The starting design is a 65-residue minibinder set against a universal stress family protein from Veillonellaceae. All structures and binding effects described here come from computation, not measurement.

Target sequence: MIMLDYKRILVPYDGSEYAKRALDRAVSVARCCDGAKLFIATVSRPMPPMEKIAREKAYVFDADKKEPEKKDPGQVILDDSEKLIPEDIPHELIFRVGNPGSVLLDLSFEKNCDLVIMGNRGRGALKSLFMGSVSSHLASNVKCPILIIK

Starting design: EPFVYTIEHENGEPFMVLYIIEDEELLEKMLSRVNFSESMRKFLRKYVKEDPIEVLIPKEYLKNQ

Predicted structure:
Amino acid sequence: MIMLDYKRILVPYDGSEYAKRALDRAVSVARCCDGAKLFIATVSRPMPPMEKIAREKAYVFDADKKEPEKKDPGQVILDDSEKLIPEDIPHELIFRVGNPGSVLLDLSFEKNCDLVIMGNRGRGALKSLFMGSVSSHLASNVKCPILIIK
Amino acid sequence: EPFVYTIEHENGEPFMVLYIIEDEELLEKMLSRVNFSESMRKFLRKYVKEDPIEVLIPKEYLKNQ
Repeated sequence: MIMLDYKRILVPYDGSEYAKRALDRAVSVARCCDGAKLFIATVSRPMPPMEKIAREKAYVFDADKKEPEKKDPGQVILDDSEKLIPEDIPHELIFRVGNPGSVLLDLSFEKNCDLVIMGNRGRGALKSLFMGSVSSHLASNVKCPILIIK
Repeated sequence: EPFVYTIEHENGEPFMVLYIIEDEELLEKMLSRVNFSESMRKFLRKYVKEDPIEVLIPKEYLKNQ
């Protein structure tokens, strides 16, 4: 059997149906490739100042509840992604806060990924990114191919 | 429509290429110009039989003509 050589695969995951299809494709690749590892990454944007203030005030009002666990909604989304990954597929869940394009590109470098598999937003978002609004941080830092799943 | 799009910085310098590949013939054209690993080539050849491929390639992967 010829072993496929996709060993370190970055899978951006925002919980959308596009991201779920991309993750499913990545699982299929990993199941066919002995030794492949998936890096599922969710990136949350920094909270807007107004939203941050409102959340902090709500936390003060809820101090009586003594709930120790405060998860960013993106962390919840990321944790839920594990339900879509068979137990025999090596993987790592990664949560970050920042600009998604920049953070994902940095993660591809940090984890020495040889492939990125990501979903298409479906409304020409990828073409808009590439035709006249491609962010310089995304394009300047990509060191591996990006496979886009419809 | 186009098989390939060149993505340029504002100063006109190319930095990315988007390939839109609908069949094996177009795939082999891309593979002749992009330095993929053998594992990647095998995956892409299998994939194109199932679905069209959209792949973004950093210019560092492009072979000189």

The binder's third strand pairs with a target strand, with backbone hydrogen bonds from binder E54 to target I148 and from binder L56 to target I146. Binder I7 and L56 both rest against target F130. From the binder's second helix, M40 meets target Y6, F43 meets target V29, and Y47 meets target R25 and L147. Binder E50 and D51 form salt bridges with target R25, while binder P58 and Y61 lie along the target loop from K143 to P145. All mutations below are in the binder.

## Trial 1: F36V

With F36V, predicted binding deteriorates sharply versus the starting design. Binder F36 sits in a loop and has no consistent contact with the target, yet the valine variant cannot be placed reliably. The contacts do not explain the loss.

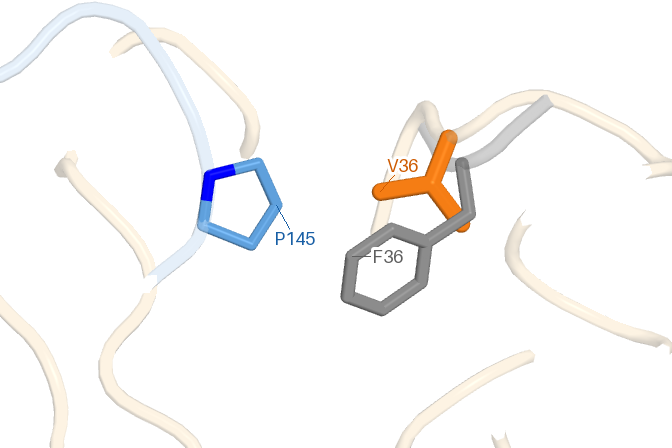
F36V overlaid on the earlier pose near target P145, with the old side chain in gray, the new one in orange and the target in blue. In every panel, a dashed line is a polar contact in that particular model; the text follows the consensus of the predictions, so the two can differ.

## Trial 2: F36M

The binder with F36M is predicted to fall far short of the starting design. Methionine is longer and more flexible than valine, but it too leaves the binding mode uncertain. The aromatic ring may support the binder's own loop in a way neither replacement can.

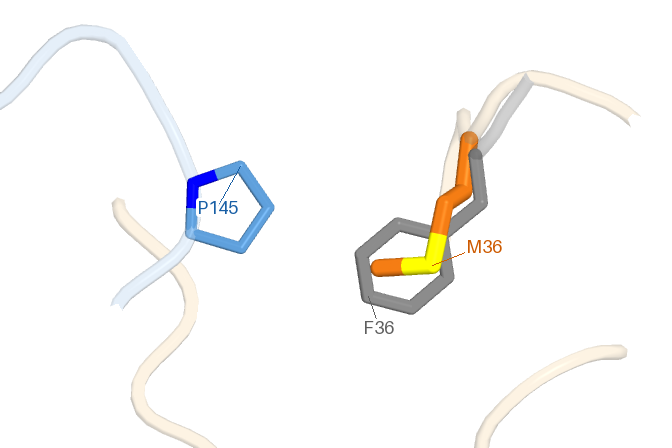
F36M overlaid on the earlier pose, near target P145.

## Trial 3: E54Y

If you make E54Y, predicted binding goes down relative to the starting design. Besides its backbone bond to target I148, binder E54 lies against target K150 and forms a salt bridge with it. Tyrosine replaces that charge with a bulky ring, and no dependable complex emerges.

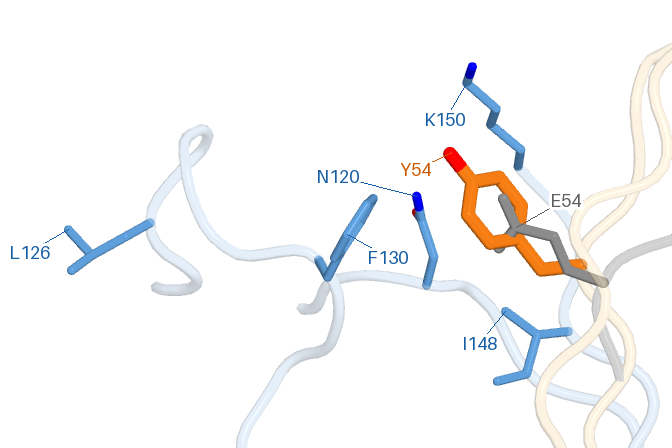
E54Y with target N120, L126, F130, I148 and K150.

## Trial 4: F43D

With F43D, computed binding drops far below that of the starting design. Binder F43 extends from the second helix onto target V29, whereas the aspartate variant has no reliable placement. A charge is probably costly to bury against this nonpolar surface.

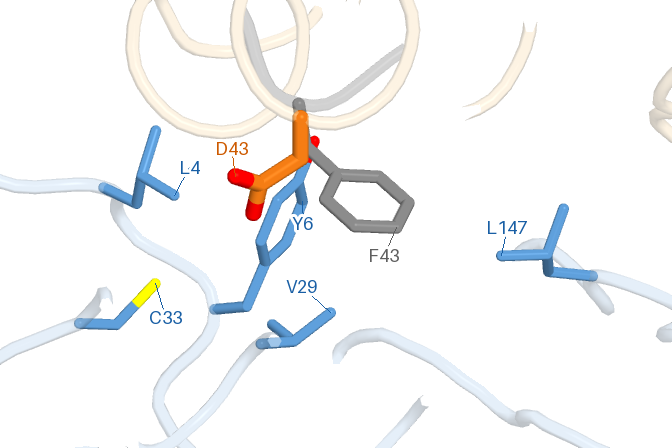
F43D overlaid on the earlier pose, with target L4, Y6, V29 and L147.

## Trial 5: F43Q

The binder with F43Q is expected to underperform the starting design by a wide margin. Without the ring that covers target V29, its position is again uncertain. Glutamine is neutral, which suggests that losing hydrophobic bulk matters even when no charge is added.

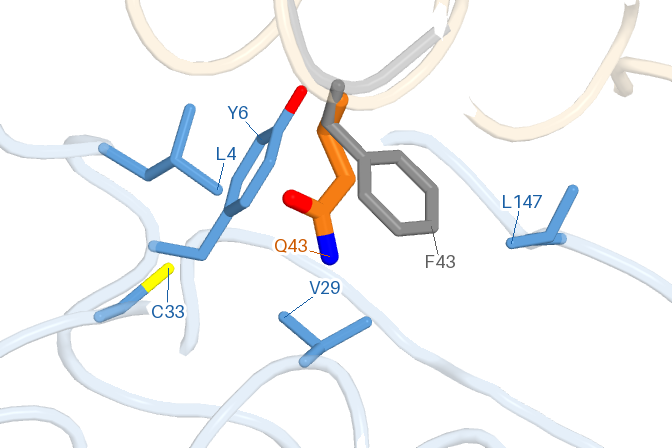
F43Q overlaid on the earlier pose, with target L4, Y6, V29 and L147.

## Trial 6: E54F

Make E54F, and modelled binding falls steeply from the starting level. Phenylalanine cannot form glutamate's salt bridge with target K150, and the variant finds no convincing fit. Together with the tyrosine result, this suggests that aromatic rings are ill suited to this strand position.

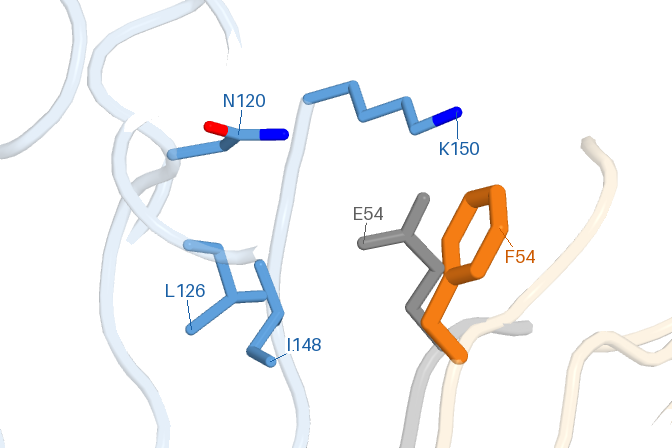
E54F overlaid on the earlier pose, with target N120, L126, I148 and K150.

## Trial 7: L56V

With L56V, predicted binding is much weaker than in the starting design. Binder L56 reaches from the paired strand to target F130 and I146. Valine favors strands but is shorter, so lost reach is a plausible cause, though the variant's placement is too uncertain to confirm it.

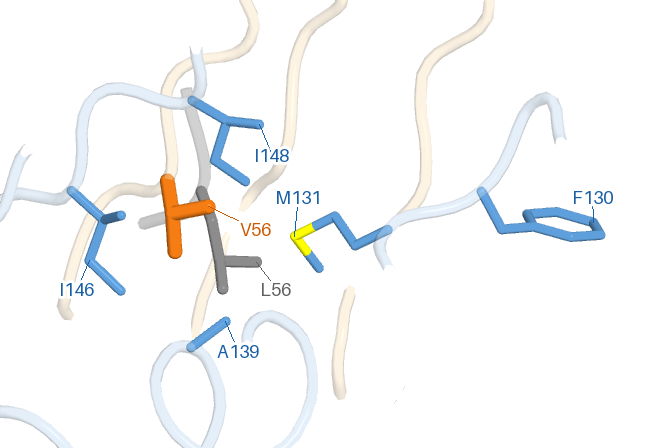
L56V with target F130, M131, A139, I146 and I148.

## Trial 8: V55I

The binder with V55I is predicted to outbind the starting design. On the third strand, V55 only grazes target P145, I146 and L147, while I55 settles against P145 and L147. The extra carbon probably fills a small hydrophobic gap while keeping a branched shape that suits a strand. Elsewhere, binder H9 gains target S140 and binder M16 leaves target A139. V55I is carried forward.

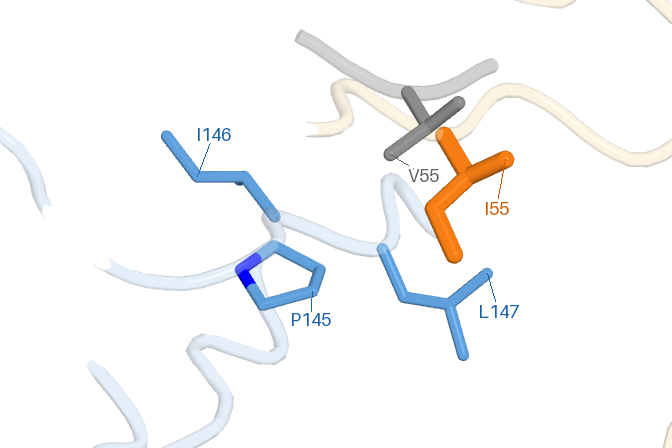
V55I with target P145, I146 and L147.

## Trial 9: K46E

If you add K46E to the best design so far, predicted binding stays about where it is. Neither lysine nor glutamate holds a contact from this second-helix position, which may be why the charge reversal is tolerated. Binder S37 picks up target M3 and D5, while binder I57 loses target P145. The mutation is not kept.

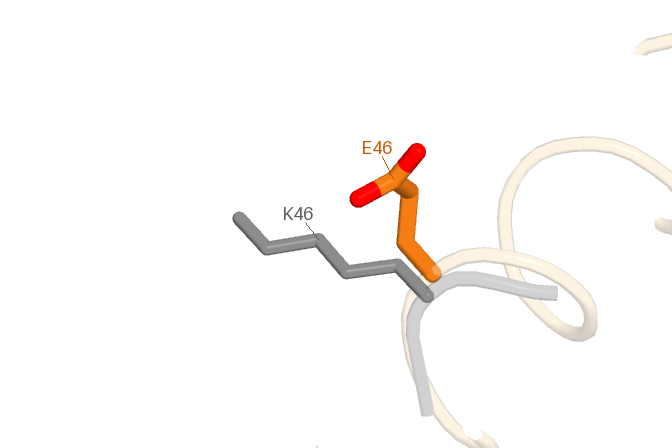
K46E, with no target residue near enough to show.

## Trial 10: F43V

With F43V, computed binding deteriorates versus the best design so far. Valine touches target C32 instead of V29, and binder H9 and I57 lose target S140 and P145, respectively. Nonpolar character alone seems insufficient here, and size probably matters too.

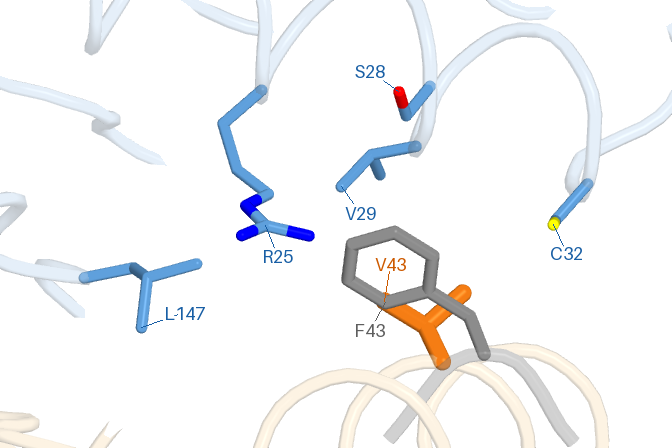
F43V with target R25, S28, V29, C32 and L147.

## Trial 11: F43W

The binder with F43W is predicted to outbind the best design so far by a large margin. Tryptophan keeps target V29 and also reaches target I2, L4 and L147, so its larger ring appears to cover this hydrophobic patch more fully.

The binder also shifts. Its E1 forms a salt bridge with target R123, and its Y5 meets target R123 and K127. In exchange, binder H9 leaves target S140, binder N35 leaves target M3, and binder E50 loses its salt bridge with target R25. F43W is carried forward with V55I.

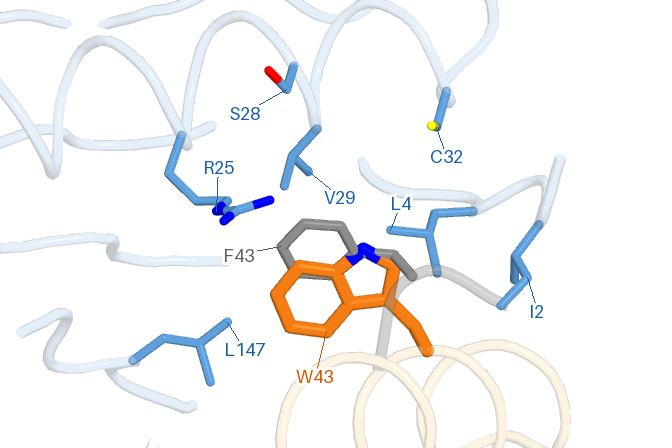
F43W with target I2, L4, R25, V29 and L147.

## Trial 12: I20K

Make I20K in the best design so far, and expected binding goes down sharply. Binder I20, on the second strand, lies against target R123. Lysine would put one positive charge beside another, which may be why the variant has no well-defined binding mode.

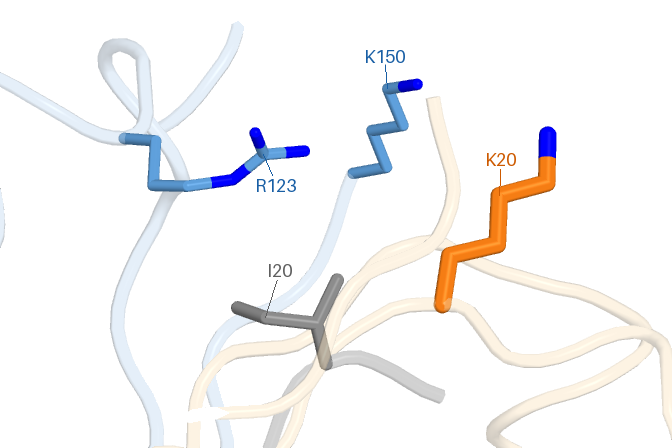
I20K overlaid on the earlier pose, with target R123 and K150.

## Trial 13: E8F

With E8F, predicted binding deteriorates greatly versus the best design so far. Binder E8, on the first strand, only brushes target F130, M131 and G132. Phenylalanine makes no lasting contact, and the binder sits differently on the target. Such light original contacts do not readily explain so large a change.

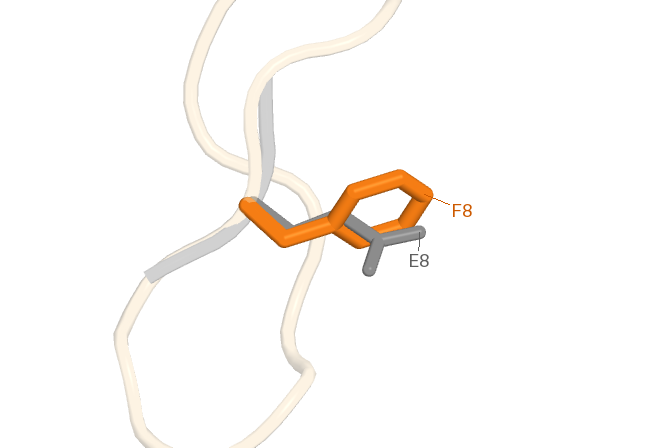
E8F with the old binder overlaid on the new pose and no target residue near enough to show.

## Trial 14: L56V

The binder with L56V, now alongside F43W+V55I, is predicted to trail the best design so far by a long way. Valine keeps the backbone bond and packing with target I146 but loses leucine's contacts with target F130 and I148. Binder H9 and F15 also leave target V134, and binder Y5 leaves target K127. A new hydrogen bond from binder S39 to target M3 and a salt bridge from binder E60 to target K143 do not compensate. Strand pairing apparently needs side-chain reach to support it.

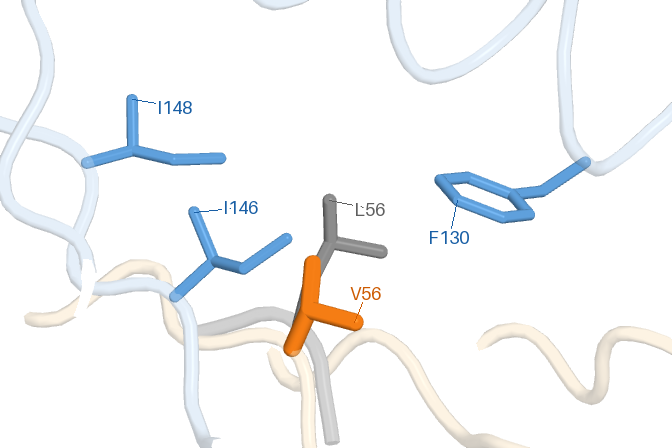
L56V with target F130, I146 and I148.

## Trial 15: L56K

If you make L56K, modelled binding falls far below the best design so far. Lysine has length, but it would bring a charge to where leucine meets the nonpolar target residues F130, I146 and I148. That mismatch is a likely reason the complex is no longer predicted reliably.

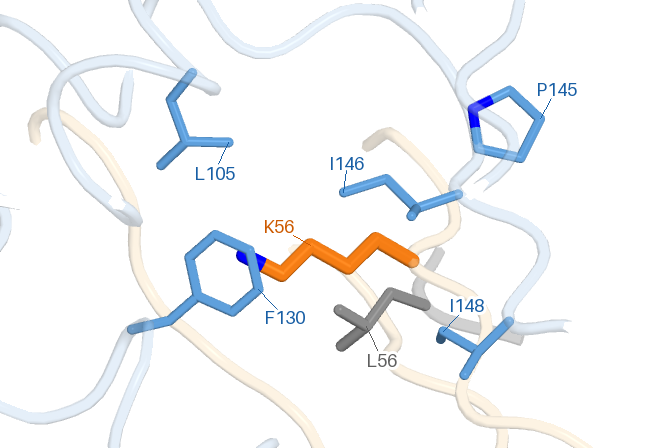
L56K overlaid on the earlier pose, with target L105, F130, I146 and I148.

## Trial 16: S39M

With S39M, computed binding is much poorer than in the best design so far. Binder S39, in the second helix, skims target I2, M3 and L4, whereas methionine only skims target C32. The binder shifts, its E1 and Y5 lose target R123, and its H9 loses target V134. The longer side chain may not fit the previous arrangement.

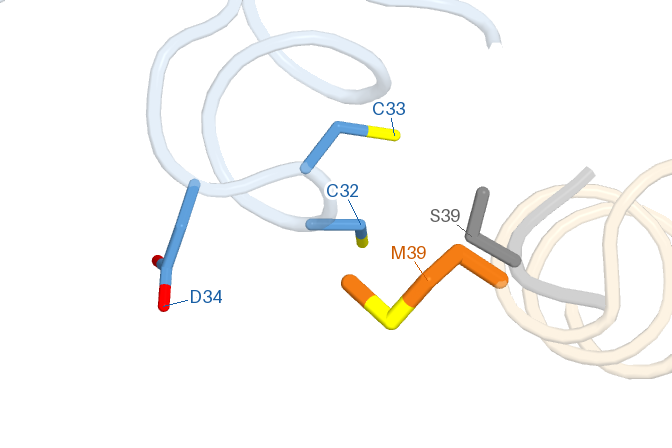
S39M with the old binder overlaid on the new pose, near target C32, C33 and D34.

## Trial 17: H9N

The binder with H9N is expected to outbind the best design so far. In this binder loop, histidine contacts target V134, S136 and A139, while asparagine keeps only S136. Binder M16 trades target I146 for F130, and binder P52 gains target K150. The smaller polar residue may let the rest of the interface settle better, though its own contacts do not explain the gain. H9N is carried forward.

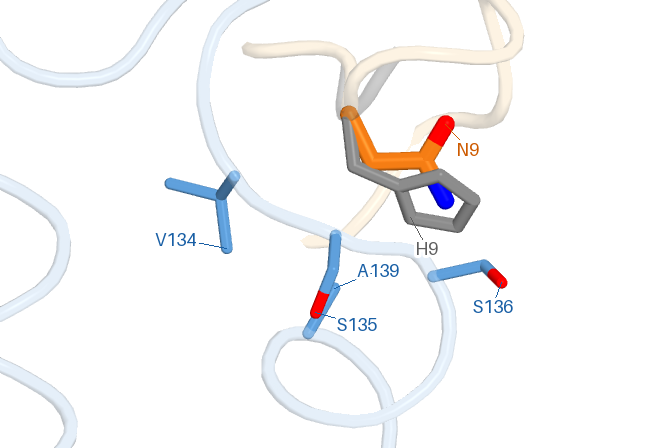
H9N with target V134, S135, S136 and A139.

## Trial 18: E54D

Make E54D in the best design so far, and predicted binding drops steeply. Here binder E54 has its backbone bond and packing with target I148, but no longer a steady salt bridge with target K150. Aspartate keeps the charge and is one carbon shorter, yet the variant cannot be positioned with confidence. Glutamate's length therefore seems to matter, and aspartate's weaker preference for strands may contribute.

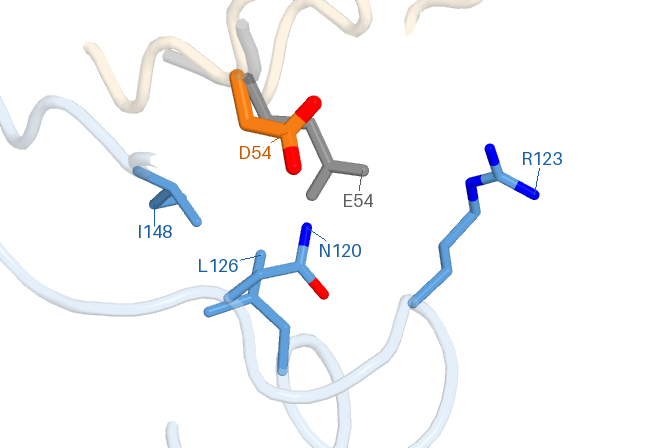
E54D overlaid on the earlier pose, with target N120, R123, L126 and I148.

## Trial 19: L56T

With L56T, predicted binding deteriorates severely versus the best design so far. No trustworthy complex results. Threonine is as short as valine and more polar, so it probably cannot replace leucine against target F130, I146 and I148.

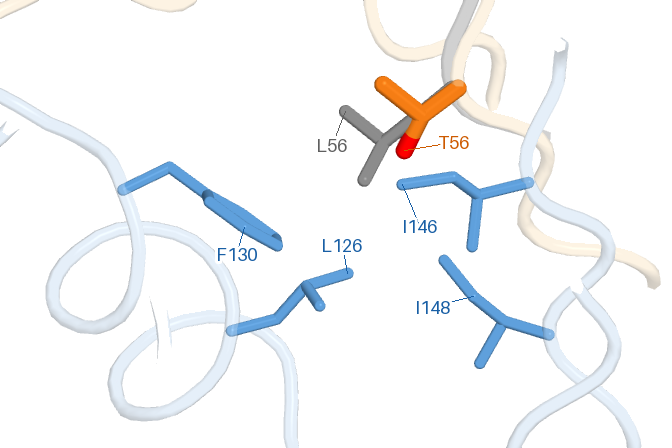
L56T overlaid on the earlier pose, with target L126, F130, I146 and I148.

## The final design and what the target favors

The best design overall is H9N+F43W+V55I. It is predicted to bind far better than the start, and its interface is modelled with confidence.

Final design: EPFVYTIENENGEPFMVLYIIEDEELLEKMLSRVNFSESMRKWLRKYVKEDPIEILIPKEYLKNQ

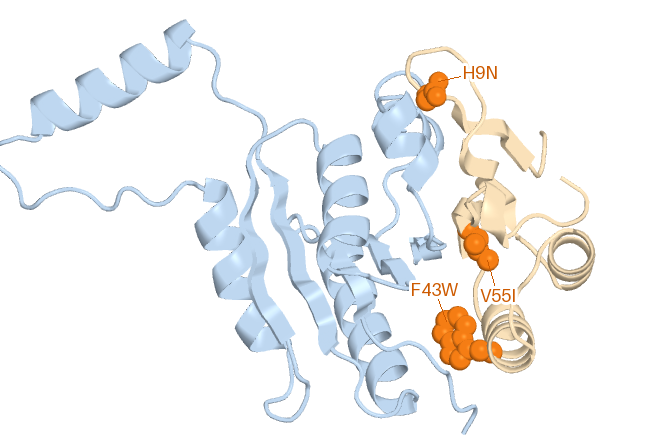
The whole final complex, with the target in pale blue, the binder in pale orange and the side chains of H9N+F43W+V55I as orange spheres.

The predictions favor a binder strand paired with target I146 and I148 and supported by closely fitted side chains. Binder position 56 does best with leucine, which reaches target F130, I146 and I148, while shorter, polar or charged replacements fare much worse. Position 55 prefers isoleucine to valine beside target L147, and position 54 prefers glutamate to aspartate, tyrosine or phenylalanine.

The other main anchor is a large aromatic residue at binder position 43. Tryptophan, which spans target I2, L4, R25, V29 and L147 in the final model, gives the largest predicted gain, and small or polar residues are disfavored there. Around these anchors, the predictions favor asparagine over histidine at binder position 9, and isoleucine over a positive charge at position 20, next to target R123.

Sparse contact does not mean a position is free to change. Binder position 46 tolerates charge reversal in the one setting tried, but the predictions favor keeping binder F36 and avoiding bulky hydrophobic replacements for binder E8 and S39.